The target is a thioredoxin family protein from Gammaproteobacteria, or possibly one domain of it. The site combines a helix carrying M27, a strand carrying W48 and K49, and loops carrying R22 and M50, so it offers oily side chains bordered by charged ones.

Target sequence: MSACNTGIDPALPVLEVRLVGRGEDAMRMEKRLSCAGRALGVNIKIDWKMERQDAPRVYVDDKLVIDRLLETTEIERMLKPWLGAARMSKSG

The starting design was a helical minibinder of 91 residues that met this site mainly through its first two helices.

Starting sequence: SSLAEEALELIKQYPTPGGQLIAAFAFLKKVPEEERKEAFKALAEAFKAIGNKELADIFKDKNYEKARDLLKKHPSPEKAAERFLEIVLPD

Here is the predicted structure of the unmutated complex.
Amino acid sequence: MSACNTGIDPALPVLEVRLVGRGEDAMRMEKRLSCAGRALGVNIKIDWKMERQDAPRVYVDDKLVIDRLLETTEIERMLKPWLGAARMSKSG
Amino acid sequence: SSLAEEALELIKQYPTPGGQLIAAFAFLKKVPEEERKEAFKALAEAFKAIGNKELADIFKDKNYEKARDLLKKHPSPEKAAERFLEIVLPD
Repeated sequence: MSACNTGIDPALPVLEVRLVGRGEDAMRMEKRLSCAGRALGVNIKIDWKMERQDAPRVYVDDKLVIDRLLETTEIERMLKPWLGAARMSKSG
Repeated sequence: SSLAEEALELIKQYPTPGGQLIAAFAFLKKVPEEERKEAFKALAEAFKAIGNKELADIFKDKNYEKARDLLKKHPSPEKAAERFLEIVLPD
């Protein structure tokens, strides 16, 4: 399902996340994070470090939030408490 | 998955050569430093696989140090990619 395109809406705040992981599960997680951001009304900025892990891990503000591959709707639920960490884009 | 397969999956998400080149530099930034030379070679293979011979040609071994140095100078993959084109395609 590739309909969850990440078209950036400059009116939406940016939630920065760090994704640590490699391989098929990490690639799936990267796509699902983008889709979850759209559903949550934020632009997800992913800082992806392609290091080998037993499961993909997602951090917000250096805190581990997700420690395994999840479906998009579950990612939404896990990230929802962190929407306060989202920031408006800088000018430019 | 091999580096070539990882590179292909990331760059094929973009329809334009400019976006693909930016994705290539983002890929180089994402991989561990010890893999970057092989990742650069993998990008040449990925560009061949999507049919972009021009981009594949600029990812030849002789241009690796230029790309590496640009990644050090420019944290932004977009700026590094832009400068890379200026350096490797002088006319």

All structures here are predictions, and every binding outcome was computed from their interfaces rather than measured.

## Trial 1: E9K

E9K reversed a charge on the binder's first helix, where the glutamate lay against target M27. The variant ranked lower than the starting design and had no reliable placement on the target. Lysine may have been unwelcome so near the positive charge of target K31.

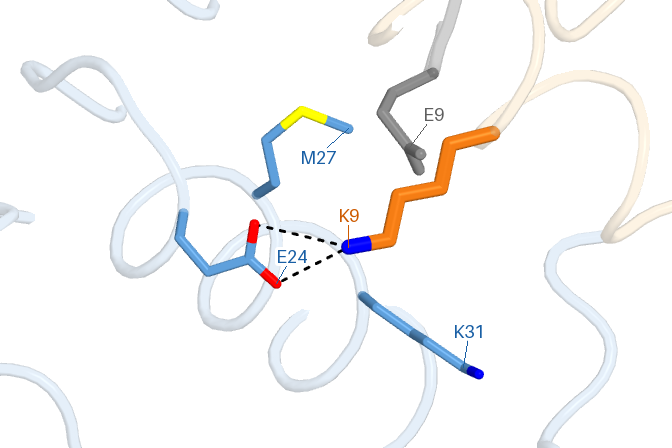
E9K near target E24, M27 and K31, with the old side chain in gray, the new one in orange and target residues in blue. Here and below, any dashes link polar atoms that lie close in one sampled model; the text follows the consensus of the predictions, so the two can differ.

## Trial 2: K30I

Binder K30, on the second helix, rested against target W48 and M50 and made a backbone-to-backbone hydrogen bond with M50. K30I was computed to be unfavorable, and the docking became uncertain. Isoleucine is oily, but it is also short and branches near the backbone, so it probably could not lie along these residues as lysine did.

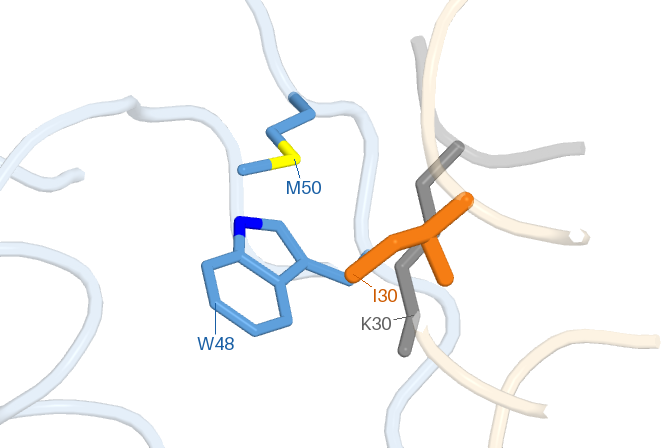
K30I beside target W48 and M50.

## Trial 3: E35A

E35A removed a glutamate on the binder's third helix that formed a salt bridge with target R22. The variant was predicted to bind more weakly, with no dependable pose. Losing negative charge near that arginine may have mattered, though this does not show that the bridge itself was essential.

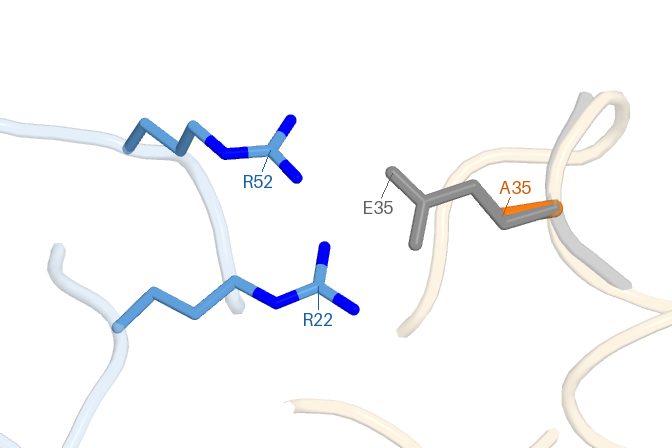
E35A laid onto the earlier design's pose, with target R22 and R52.

## Trial 4: Q13I and P32L

Binder Q13, on the first helix, grazed target K31, while P32, in a loop, brushed target R22 and M50. Together, Q13I and P32L were expected to hurt, and no convincing complex emerged. Isoleucine may have suited the charged surroundings poorly, or the loop may have needed proline's rigidity.

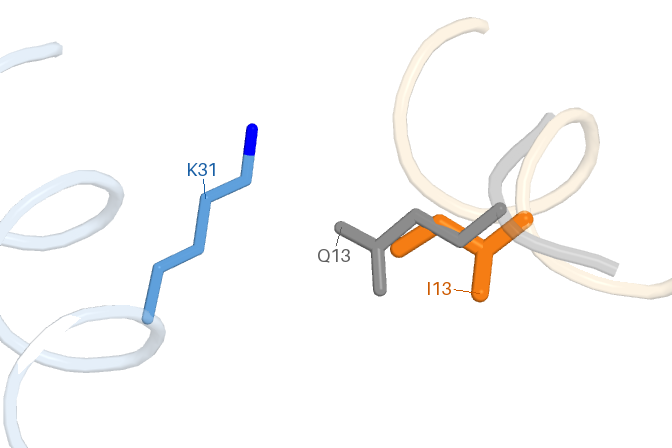
Q13I laid onto the earlier design's pose, next to target K31.

## Trial 5: L3A

L3A shortened a leucine near the start of the binder that only just reached target R22. It ranked lower and left the binder's position unresolved, so the starting design remained the running best. So faint a contact hardly explains the result, although leucine may have sheltered the arginine's carbon chain or steadied its own helix.

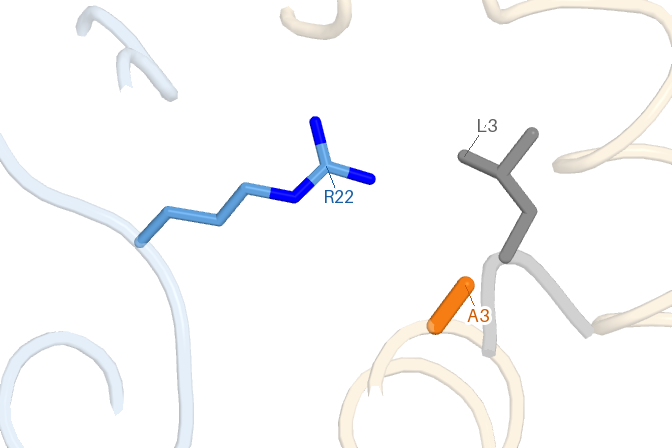
L3A beside target R22.

## Trial 6: K30R

K30R exchanged one long, positive side chain for another at the binder position that touched target W48 and M50. This variant was predicted to bind more tightly and became the running best.

Arginine kept both contacts and the backbone hydrogen bond with M50. The binder shifted, and its E6 lost contact with target M27 and M50. Arginine's flat tip can lie well against tryptophan and methionine, which is a plausible reason, but no new partner accounted for the gain.

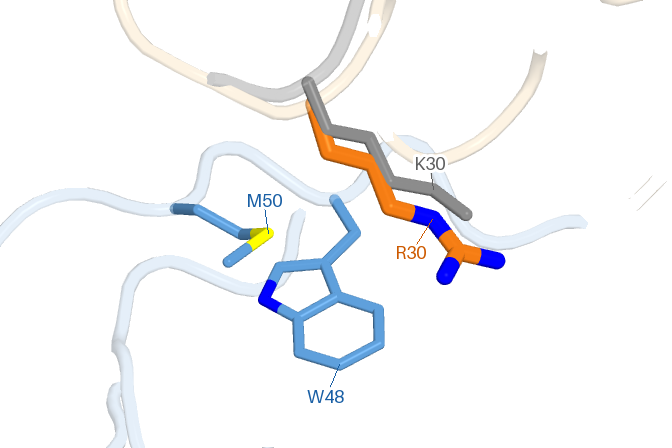
K30R with target W48 and M50.

## Trial 7: Q13R and E35D

Binder Q13 now skimmed target M27 and K31, and binder E35 still paired with target R22. The combination of Q13R and E35D was computed to be favorable, and both mutations were carried forward.

R13 formed a salt bridge with target E30 and leaned on target K31, despite sharing its charge. The shorter D35 kept a negative charge but had no lasting target contact, so the old bridge was dispensable in this setting. As the pose moved, binder E6 gained a hydrogen bond to the backbone of target G23, and binder L10 reached target M50. The new salt bridge is an appealing explanation, but neither mutation was tested alone.

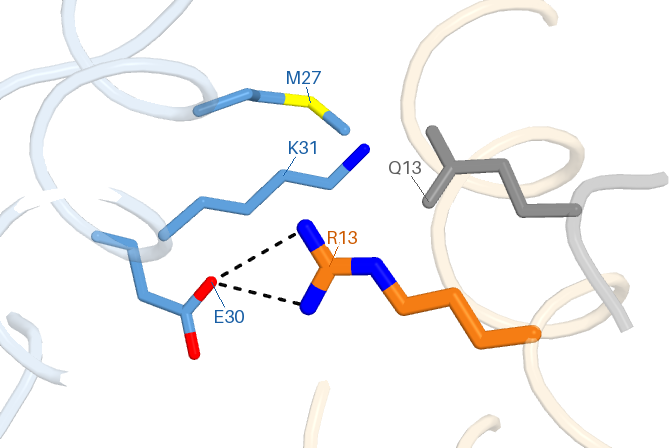
Q13R among target M27, E30 and K31.

## Trial 8: R30I and V31W

R30I replaced the binder arginine lying against target W48 and M50, and V31W enlarged the neighboring loop valine, which lightly touched M50. The pair ranked far lower than the running best and gave no trustworthy pose. Isoleucine had already fared poorly at position 30, and tryptophan may have added crowding.

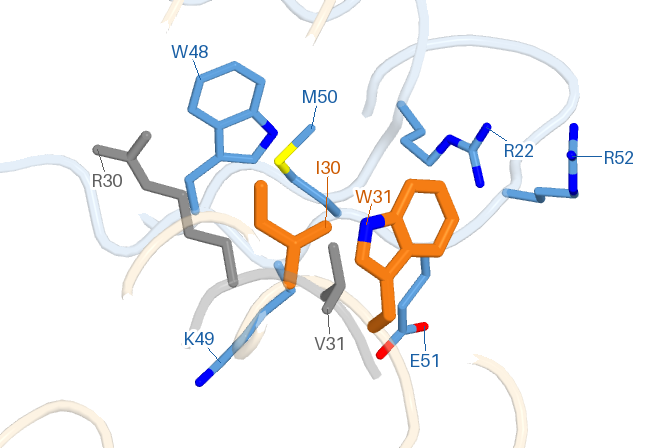
R30I and V31W laid onto the earlier design's pose, with target residues including R22, W48 and M50.

## Trial 9: A67L

Binder A67 sat on the fifth helix and had no regular contact with the target. A67L was expected to hurt badly, and the prediction no longer settled on a binding position. The contacts offer no explanation. Perhaps the larger side chain disturbed the binder's own fold.

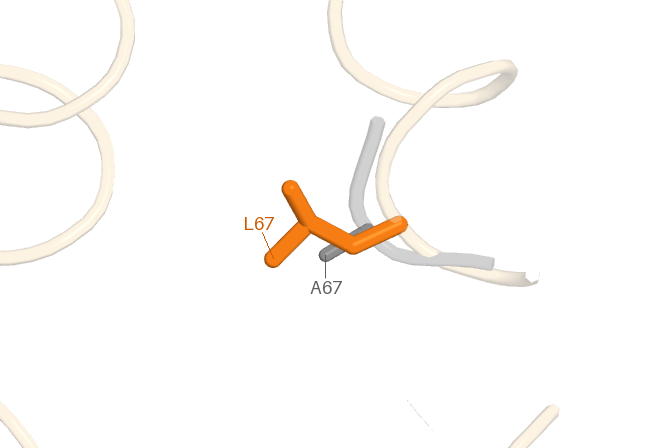
A67L laid onto the earlier design's pose, with no target residue close enough to be drawn.

## Trial 10: E6H and L10K

E6H and L10K changed the contact face of the binder's first helix. E6 touched target R22 and M27, forming a salt bridge with R22 and a hydrogen bond to the G23 backbone. L10 nestled among target M27, W48 and M50.

The variant was predicted to bind far more weakly and could not be placed with confidence. Histidine lacks glutamate's negative charge, and lysine would bring a charge into an oily patch, so either could have been responsible.

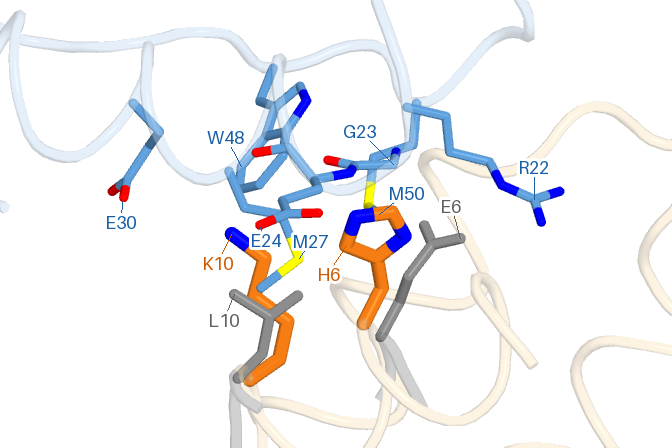
E6H and L10K laid onto the earlier design's pose, with target residues including R22, G23, M27, W48 and M50.

## Trial 11: F27M and L85H

Binder F27, on the second helix, pressed against target M50, while L85, on the sixth, had no consistent target contact. With F27M and L85H the design ranked higher, and it took over as the running best.

The binder's new M27 still met target M50, and H85 made no stable contact. Flexible methionine may have fitted more comfortably than a rigid ring, but an indirect effect of L85H is also possible.

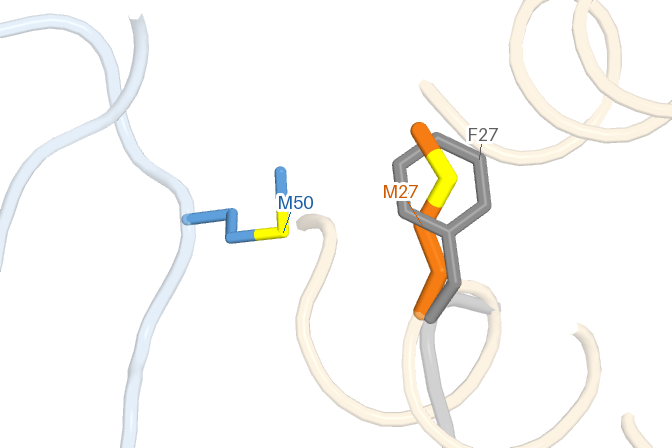
F27M beside target M50.

## Trial 12: S1E and R13L

S1E altered the binder's first residue, which hovered at the edge of target R22, G23 and E24. R13L replaced the arginine that paired with target E30 and lay along target K31. This combination was computed to be strongly unfavorable, with no credible docking. Leucine cannot make the salt bridge, and the added glutamate may have been repelled by target E24, but their effects were not separated.

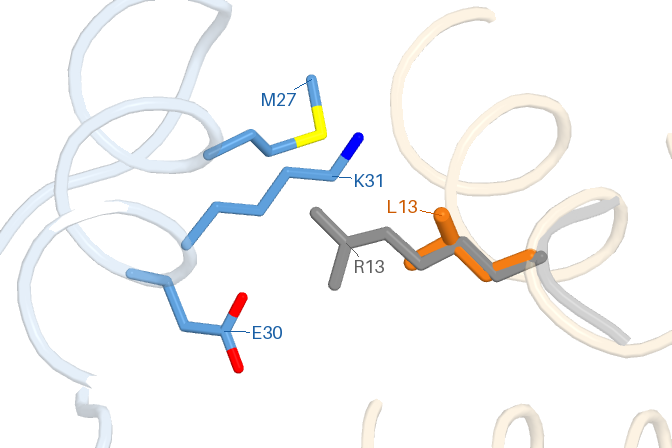
R13L laid onto the earlier design's pose, with target M27, E30 and K31.

## Trial 13: E9A

E9A trimmed the binder glutamate resting on target M27 to a methyl group. The mutation was expected to help, and it joined the running best.

Alanine retained the contact with target M27. It favors helices and puts no charge against the methionine, and either property could explain the gain. It also suggests that the trouble with E9K came from adding lysine rather than from losing glutamate.

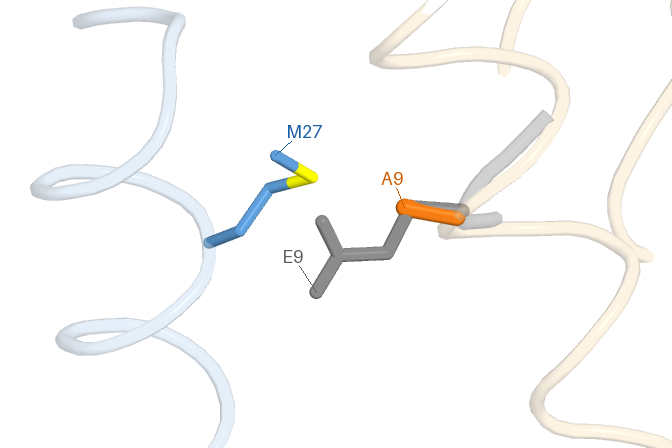
E9A against target M27.

## Trial 14: I58V and E86D

I58V and E86D shortened side chains on the binder's fourth and sixth helices, neither of which had a persistent target contact. The variant ranked about level with the running best and was not carried forward. The pose shifted, but neither new residue engaged the target, as might be expected of conservative changes outside the interface.

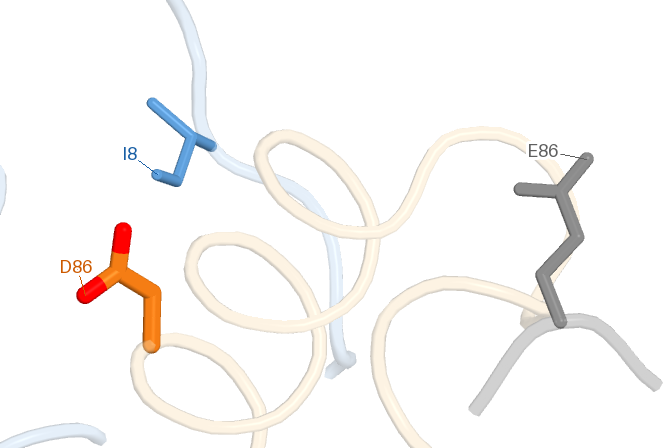
E86D near target I8, with the old binder laid onto the new pose.

## Trial 15: E6A and M27W

E6A removed the binder glutamate that touched target R22, G23 and M27, while M27W put a large ring system in place of the binder methionine facing target M50. Predicted binding was much weaker, and the arrangement of the complex was in doubt. Alanine can supply neither the salt bridge nor the side-chain hydrogen bond, and tryptophan may have been too bulky.

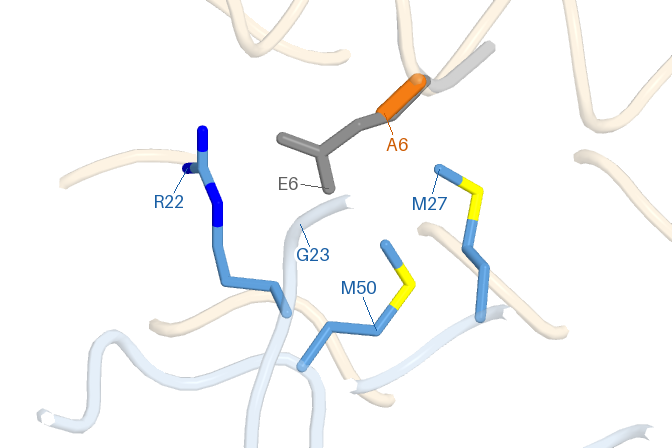
E6A laid onto the earlier design's pose, with target R22, G23, M27 and M50.

## Trial 16: E6K

E6K reversed the charge of the binder residue paired with target R22 and hydrogen bonded to the G23 backbone. It ranked far lower, with no well-defined pose. Because this mutation came alone, it pointed directly to the importance of position 6. Lysine would probably repel R22, and it cannot accept a hydrogen bond as glutamate does.

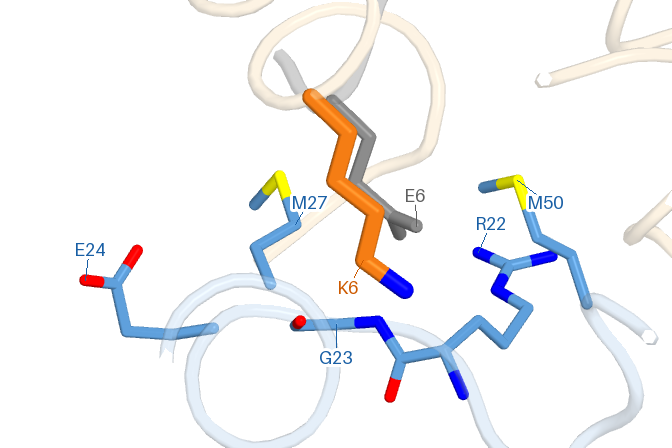
E6K laid onto the earlier design's pose, with target residues including R22, G23 and E24.

## Trial 17: E6L and L10E

E6L and L10E swapped the binder's glutamate by target R22 with its leucine among target M27, W48 and M50. The exchange was expected to hurt severely, and it yielded no reliable complex. The composition was unchanged, but each side chain probably faced the wrong chemistry, with leucine by the charge and glutamate in the oily patch.

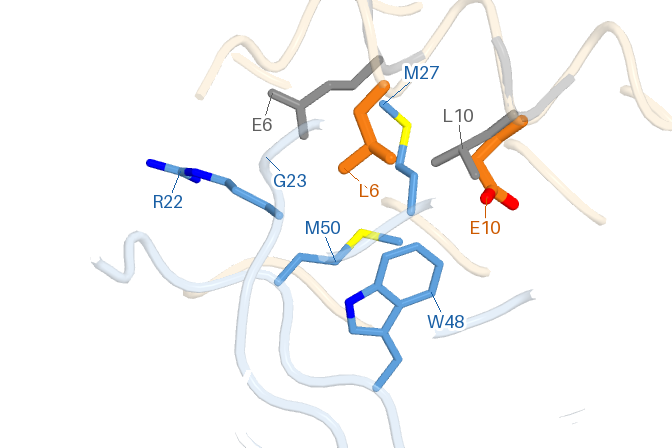
E6L and L10E with target R22, G23, M27, W48 and M50.

## What this target wants

The best design overall came from trial 13 and carried E9A, Q13R, F27M, K30R, E35D and L85H. It ranked far higher than the starting design, and its interface was predicted with confidence.

Final sequence: SSLAEEALALIKRYPTPGGQLIAAFAMLKRVPEEDRKEAFKALAEAFKAIGNKELADIFKDKNYEKARDLLKKHPSPEKAAERFHEIVLPD

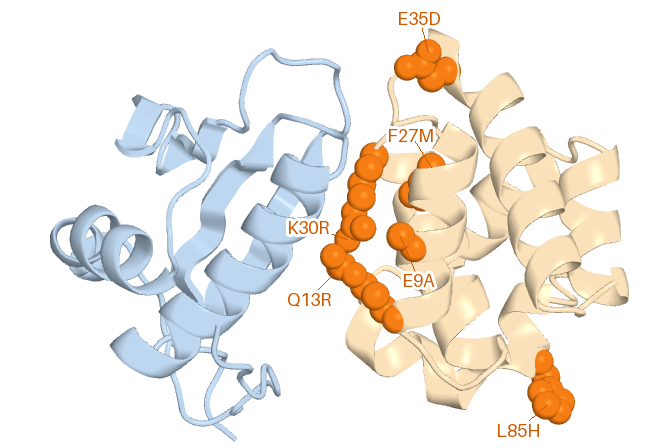
The whole final complex, with the target in pale blue, the binder in pale orange and side chains that differ from the start as orange spheres.

The predictions favor a nonpolar center on the target's M27, W48 and M50. In the best design, binder L10 touched each of these, a small A9 sat against target M27, and the binder's M27 and V31 met target M50. At binder position 30 they favor a long, positive side chain, with arginine ahead of lysine, lying along W48 and M50 while the backbone hydrogen bonds to M50.

Around that center, they favor matched charges. Binder position 6 appears to need glutamate for target R22 and the G23 backbone, since every variant replacing it ranked far lower. Arginine at binder position 13 paired with target E30, lay along K31 and hydrogen bonded to the target's M27 backbone, although it was only tested alongside other mutations. At the edges, binder S1 and L3 met target R22, and binder P32 met target E51.

The predictions argue against lysine at binder positions 6 and 9, isoleucine at 30, and alanine at 3 or 35. Less certainly, because these came in pairs, they discourage a charge at 10, an oily residue at 13, and tryptophan at 27 or 31. They also favor keeping the small alanine at 67, even though it lies outside the interface.